Client: What is the target?

Consultant: It is a BCAM0308 family protein from Stutzerimonas kunmingensis, possibly just one domain of it. The binder is a 121-residue nanobody.

Client: Where is the site, given these sequences?

Target: MIDASNAEEAICPACQRIAEDVSAGTIRLRGAFVKAHADELSGLIRNTEEKEKAEHPLERLMAISDEPDGLRVTTTGLHLARRIGHALEAAYDGDLKIHYDGEEYYVDVLWQRD

Starting nanobody: DVQLQESGGGSVQAGGSLTLSCTASGLTSNNNLTGWYRQAPGKERELIATILTEDLTSYKDSVQGRFIITRDNTGDNTKSTVTLQMNRLKPEDTAVYYCNTKELGGPDGTWGQGTRVTVSS

Predicted structure:
Amino acid sequence: MIDASNAEEAICPACQRIAEDVSAGTIRLRGAFVKAHADELSGLIRNTEEKEKAEHPLERLMAISDEPDGLRVTTTGLHLARRIGHALEAAYDGDLKIHYDGEEYYVDVLWQRD
Amino acid sequence: DVQLQESGGGSVQAGGSLTLSCTASGLTSNNNLTGWYRQAPGKERELIATILTEDLTSYKDSVQGRFIITRDNTGDNTKSTVTLQMNRLKPEDTAVYYCNTKELGGPDGTWGQGTRVTVSS
Repeated sequence: MIDASNAEEAICPACQRIAEDVSAGTIRLRGAFVKAHADELSGLIRNTEEKEKAEHPLERLMAISDEPDGLRVTTTGLHLARRIGHALEAAYDGDLKIHYDGEEYYVDVLWQRD
Repeated sequence: DVQLQESGGGSVQAGGSLTLSCTASGLTSNNNLTGWYRQAPGKERELIATILTEDLTSYKDSVQGRFIITRDNTGDNTKSTVTLQMNRLKPEDTAVYYCNTKELGGPDGTWGQGTRVTVSS
């Protein structure tokens, strides 16, 4: 059996999610620290994606958006969202909460730091 | 801001080919996704092909094998050209074709103005 290395790789589930704006992960960063350090936190988030996509190319950022009390981040996969949450906690402490919705195949991450 | 320009639309007989082009400028990174959409009269806009920065592609079943999406990797990270080669065109491919380019981790994607494709039987 010839493996997939010679097959046409026309399917990209991450591409589909980005195009349809259907995220599998959401990370909400909240608190005064977030407002004051938004650029620094965005840098950590982008660096985390860079590391994740080297191992898992379909784990991608979709958006990083400003919100009144913080940042909102969306991802194509659960693993990147969790990795971002843990990276924030490891670098800056704060309070991390992760909620997995098995029925919808979705993860919701909240990181709080004042 | 990112600016998009679509081109290549026109009229062709069934069985013919057309090449559409989507040129983006003002990009701030090379981490982006470009999608081609089409909207036929009376129908919703539908996604038909995508290409991600690492040349990962996807296609709607109705165009798989007939359309080929590619990207010109010129090394200029502020510009990108994405091409949709459309072969063995059918009357049902008649639509206005749009491109959308999204920088990953950025705000909402940018739409082009659309280019009309008409396929005569």

Consultant: It spans the target's loop from A7 to C12, helical residues including C15, I18, R46, E49 and K53, and the loop and strand from P57 to I64. Numbering is sequential along each chain, without an antibody scheme. All structures here are computed, so every effect on binding is a prediction rather than a measurement.

Client: Each step changes the template, the best design so far. What does Y59F do in CDR2?

Consultant: It is expected to help, and joins the template. Neither ring makes a lasting target contact, and the binder's G105 loses its backbone hydrogen bond to the target's I64, so the contacts leave the gain unexplained.

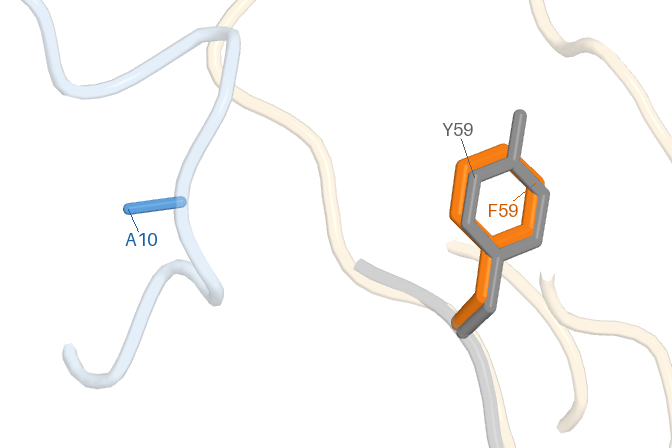
Y59F near target A10, with the old side chain gray, the new one orange and target residues blue. Only one of the repeated predictions is pictured each time, with dashes for its possible hydrogen bonds; the description keeps to bonds found in a majority of the models.

Client: What about G105R in CDR3?

Consultant: That is expected to hurt badly, leaving no reliable binding pose. The glycine's backbone hydrogen-bonds to the target's R46 and M62 backbone. Arginine would bring bulk and positive charge beside R46, which may disrupt that close approach.

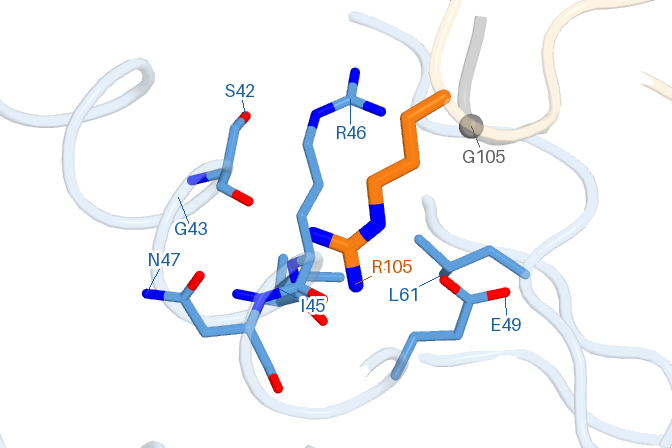
G105R laid onto the earlier pose, near target R46, E49 and L61.

Client: And L56N in CDR2?

Consultant: It is expected to hurt, so we keep leucine. Leucine rests against the target's C12 and P57, whereas asparagine only brushes L58. The binder's T50 and S58 gain contact with the target's I11 and C12, respectively, apparently without making up the loss.

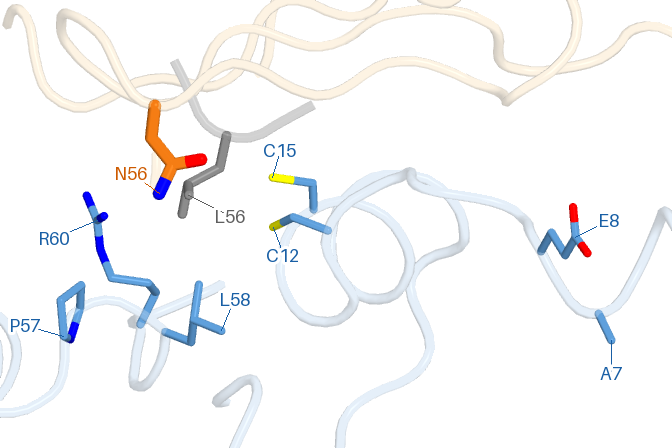
L56N near target C12, P57 and L58.

Client: How does L52Y fare, also in CDR2?

Consultant: It is expected to hurt greatly. Leucine sits against the target's C15 and R60, while the tyrosine version cannot be placed with confidence. The ring may be too large for that space.

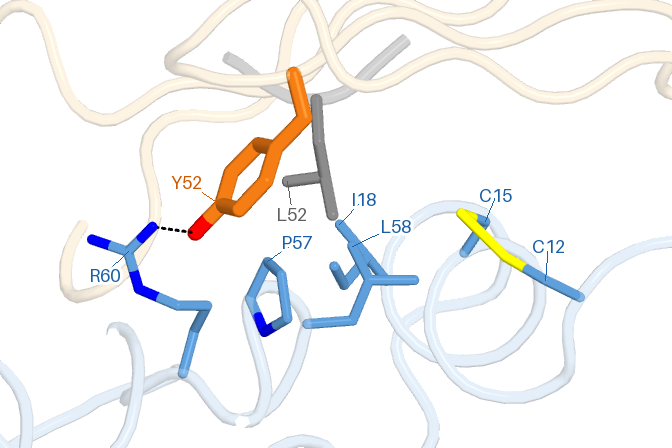
L52Y near target C15, I18 and R60.

Client: What if L52N is paired with G106Y in CDR3?

Consultant: The pair is expected to hurt severely, with no dependable pose. Asparagine gives up leucine's nonpolar surface, and tyrosine adds a ring where glycine skims the target's M62 and A63. Either could be responsible.

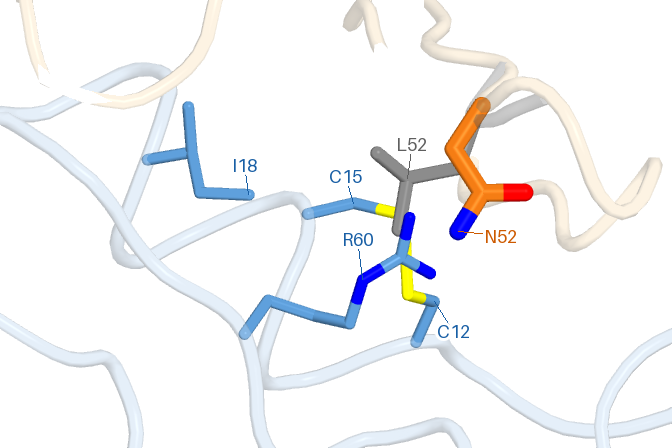
L52N laid onto the earlier pose, near target C15 and R60.

Client: What happens with L33Y/L56N, spanning CDR1 and CDR2?

Consultant: Together they are expected to help, and both enter the template. Tyrosine keeps leucine's contacts with the target's C15 and I18, while N56 again just grazes L58. The binder's T50 meets the target's I11, and the binder's K102 now hydrogen-bonds to the I18 backbone. Since L56N alone was unfavorable, the gain points to tyrosine, perhaps because its broad ring covers the helix better.

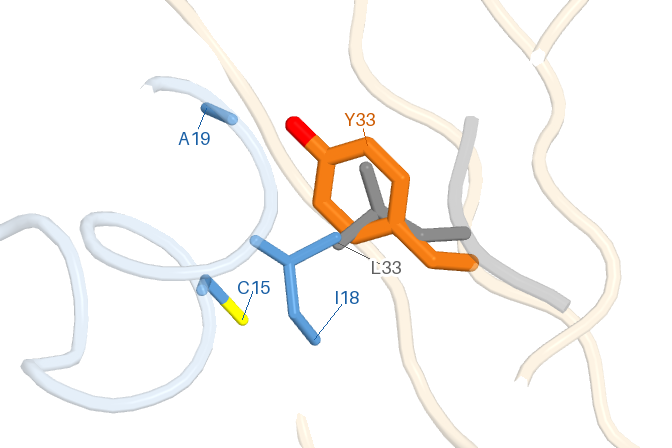
L33Y near target C15, I18 and A19.

Client: What does G106F do?

Consultant: It is expected to hurt substantially, and the pose becomes uncertain. Glycine lightly touches the target's R46, M62 and A63. The loop may need its small size or backbone flexibility here.

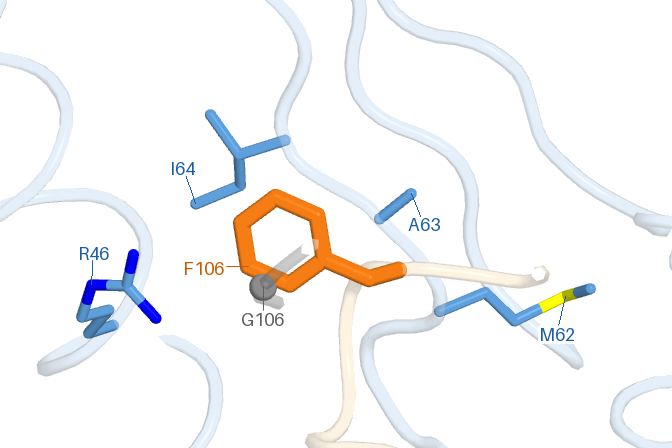
G106F laid onto the earlier pose, near target R46, M62 and A63.

Client: And S58G/G105L, in CDR2 and CDR3?

Consultant: This step is expected to hurt, so the template stays. Serine nestled against the target's I11 and C12 and hydrogen-bonded to the C12 backbone; glycine only skims E9 to I11. Leucine reaches the target's L61, A63 and I64 and keeps the M62 bond, but the R46 bond goes. The binder's F59 gains a backbone bond to the target's E9, while its N31 loses bonds to E49 and K53. A side chain can evidently fit at 105, though the lost polar contacts may outweigh the new packing.

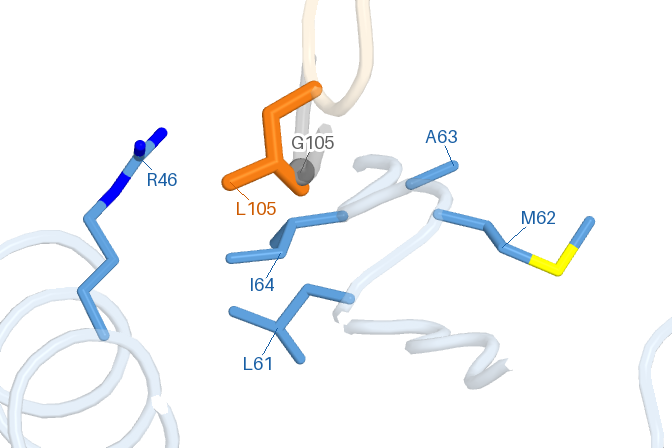
G105L near target R46 and L61 to I64.

Client: How about E103F/G105N, both in CDR3?

Consultant: They are expected to hurt markedly, and no trustworthy pose emerges. Glutamate had only a light touch on the target's M62, whereas glycine made the backbone bonds. The effects of the two changes cannot be separated.

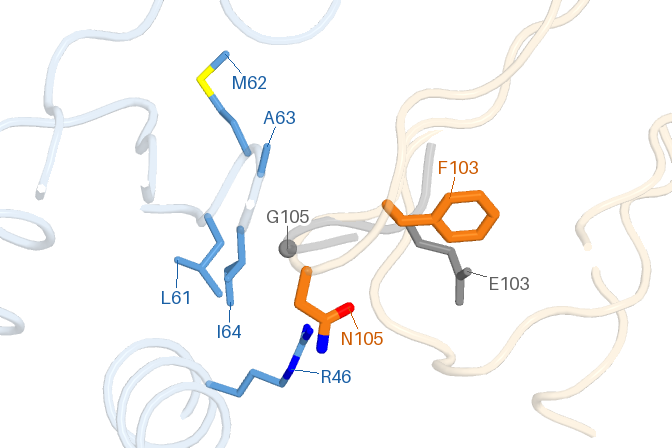
E103F/G105N laid onto the earlier pose, near target R46 and M62.

Client: What of Y33G/S58R?

Consultant: That combination is expected to hurt badly, with the binder's placement unresolved. It removes the ring from the target's C15 and I18 and puts a long, charged side chain where serine fitted beside I11 and C12. Both are plausible causes.

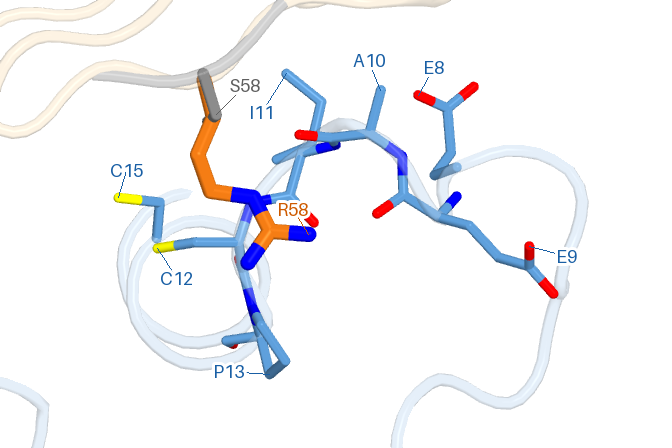
S58R laid onto the earlier pose, near target I11 and C12.

Client: What about Y33I alone?

Consultant: Isoleucine is expected to hurt greatly, giving no credible pose in place of tyrosine's contact with the target's C15 and I18. Leucine did sit there earlier, so shape probably matters beyond hydrophobicity: isoleucine branches close to the backbone.

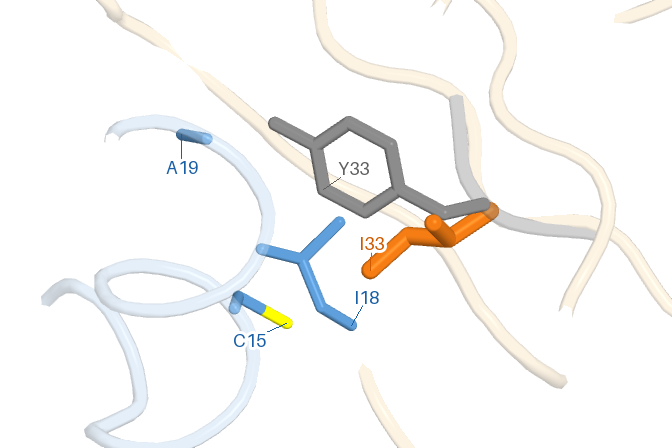
Y33I laid onto the earlier pose, near target C15 and I18.

Client: What comes of L104F/G105D in CDR3?

Consultant: The step is expected to hurt severely, and the binding mode is left in doubt. Leucine lay against the target's I18 and R60, where a ring may fit poorly. Aspartate might seem suited to the target's R46, but this pair shows no such benefit.

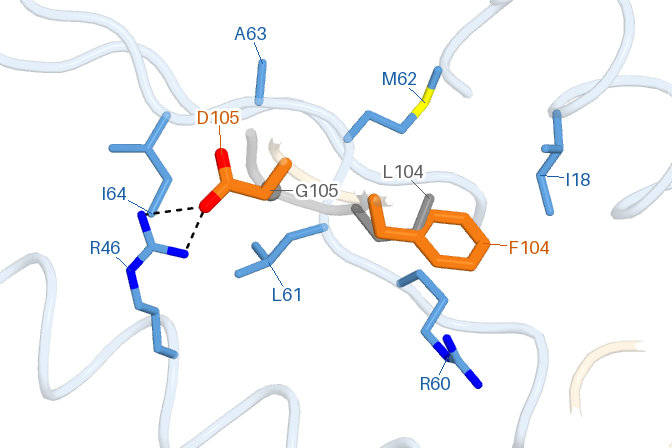
L104F/G105D near target I18, R46, R60 and M62.

Client: And N56W?

Consultant: It is expected to hurt a great deal. Tryptophan presses against the target's P57 and L58, where asparagine hardly reached L58, yet the binder's N31 loses its hydrogen bond to the target's K53. The ring may nudge neighboring loops out of position, so more local contact need not improve the whole interface.

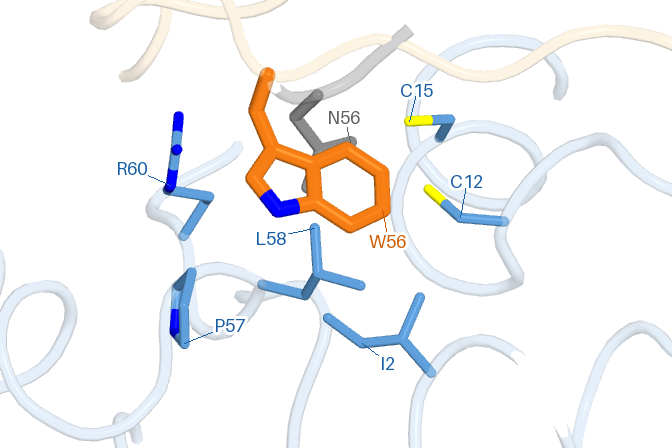
N56W near target P57 and L58.

Client: What does N31T do in CDR1?

Consultant: This change is expected to hurt sharply, leaving no reliable pose. Asparagine hydrogen-bonds to the target's E49, K53 and R60. Its amide both donates and accepts, suiting these mixed charges, and threonine's shorter reach probably cannot span them.

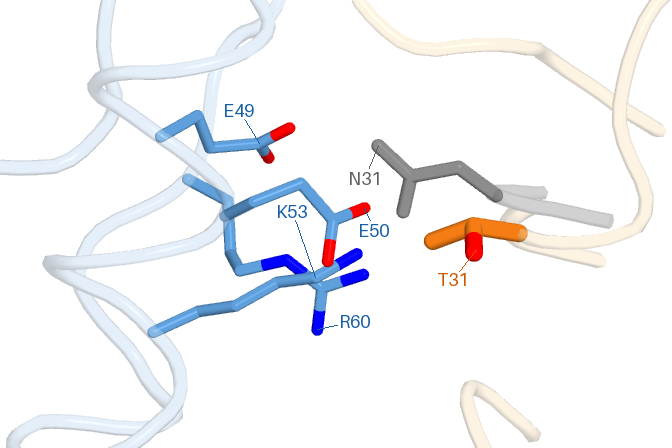
N31T laid onto the earlier pose, near target E49, K53 and R60.

Client: How does T53S/K102H fare, in CDR2 and CDR3?

Consultant: It is expected to hurt heavily, with no convincing placement. Threonine only grazed the target's R60, while lysine bonded to the I18 backbone. Histidine may fall short of that bond, though the pairing leaves the cause open.

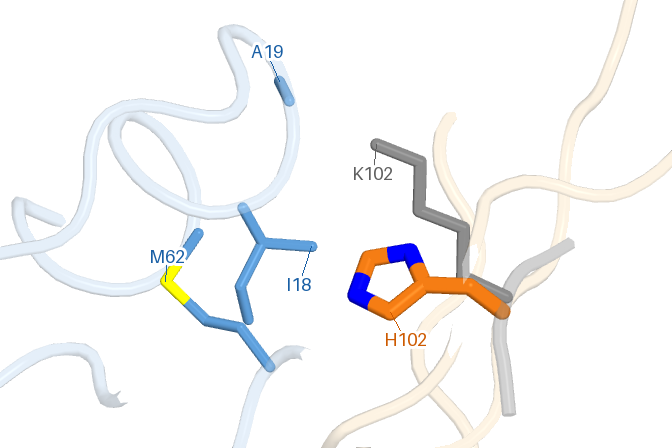
K102H laid onto the earlier pose, near target I18 and A19.

Client: What about S58F/G106S?

Consultant: These are expected to hurt badly, and the pose is again uncertain. Phenylalanine lacks serine's hydroxyl and may crowd the target's I11 and C12. Serine at 106 also replaces a flexible glycine, so neither can be singled out.

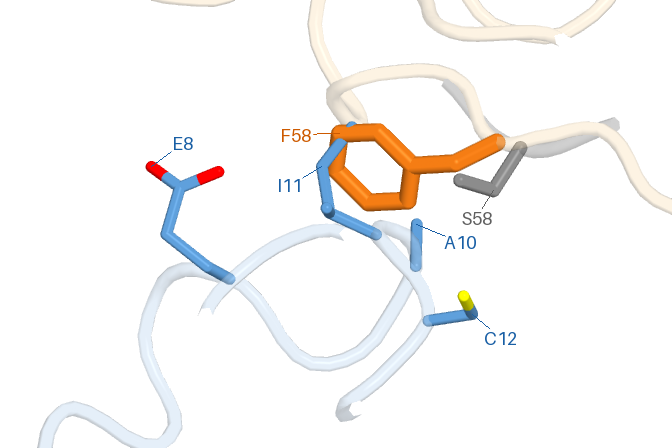
S58F laid onto the earlier pose, near target I11 and C12.

Client: And L104F/G105A?

Consultant: This pair is expected to hurt greatly, with no dependable pose to preserve the contacts to the target's I18, R60, R46 and M62. Phenylalanine is shared with the earlier L104F/G105D, making it a suspect, but both steps also remove G105.

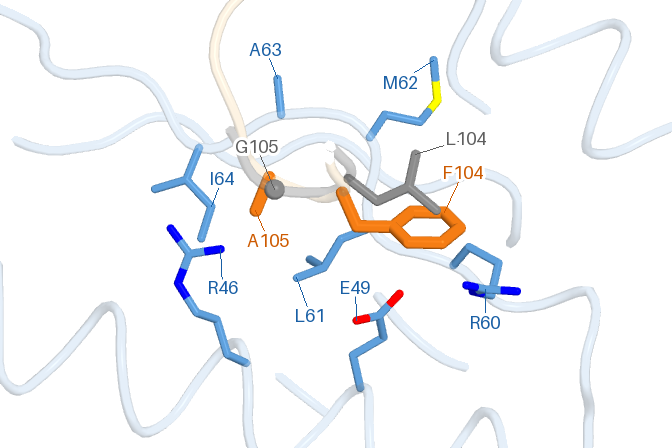
L104F/G105A laid onto the earlier pose, near target R46, R60 and M62.

Client: What happens with Y33L/G106A?

Consultant: They are expected to hurt substantially, leaving the placement unclear. Leucine offers the target's C15 and I18 less surface than tyrosine, but supported a pose before, even alongside N56. That casts suspicion on alanine at 106, without isolating it.

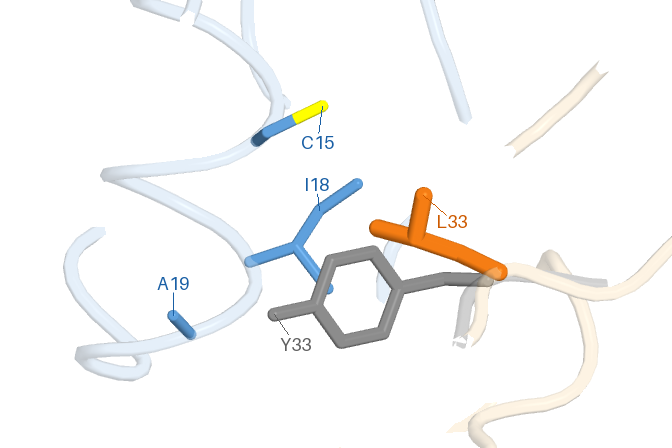
Y33L laid onto the earlier pose, near target C15 and I18.

Client: What about F59N/P107A, in CDR2 and CDR3?

Consultant: The pair is expected to help, and becomes the template. Asparagine brushes the target's A10 and I11 just as phenylalanine did, and neither residue at 107 holds a target contact. The contacts do not explain the gain, and neither change can take sole credit.

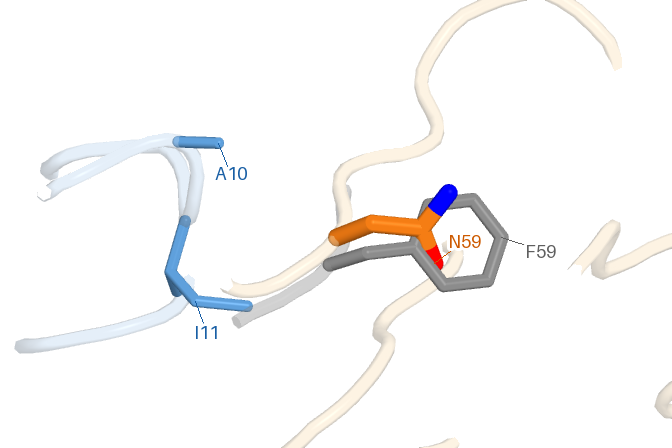
F59N near target A10 and I11.

Client: Which design is best overall?

Consultant: That latest template, predicted to be far better than the start and to have a confidently modeled interface. It carries L33Y/L56N/Y59N/P107A.

Final nanobody: DVQLQESGGGSVQAGGSLTLSCTASGLTSNNNYTGWYRQAPGKERELIATILTEDNTSNKDSVQGRFIITRDNTGDNTKSTVTLQMNRLKPEDTAVYYCNTKELGGADGTWGQGTRVTVSS

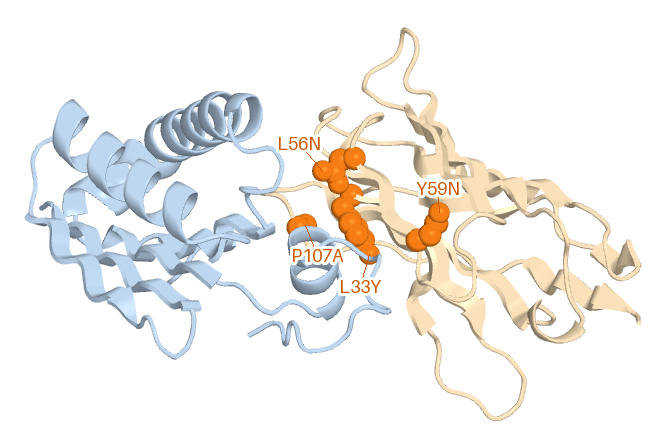
The final complex, with the target pale blue, the binder pale orange and side chains differing from the start as orange spheres.

Client: So what does this target want from a binder?

Consultant: The predictions favor nonpolar cover for the target's I11, C15 and I18. On the binder, that means an aromatic tyrosine at 33 and leucines at 52 and 104, with T50 and framework L47 against I11.

They also favor well-placed hydrogen bonds: the binder's N31 amide to the target's E49, K53 and R60, a small S58 to the C12 backbone, a long K102 to the I18 backbone, and the G105 backbone to R46 and M62. Framework D61 bonds to the target's E8 backbone, although their like charges sit close.

They argue against large rings at binder positions 52, 56 and 106, isoleucine at 33, threonine at 31 and arginine at 105. Every step replacing G105 or G106 fared worse, though most included another change. Positions 59 and 107, which have little or no target contact, appear more open to change.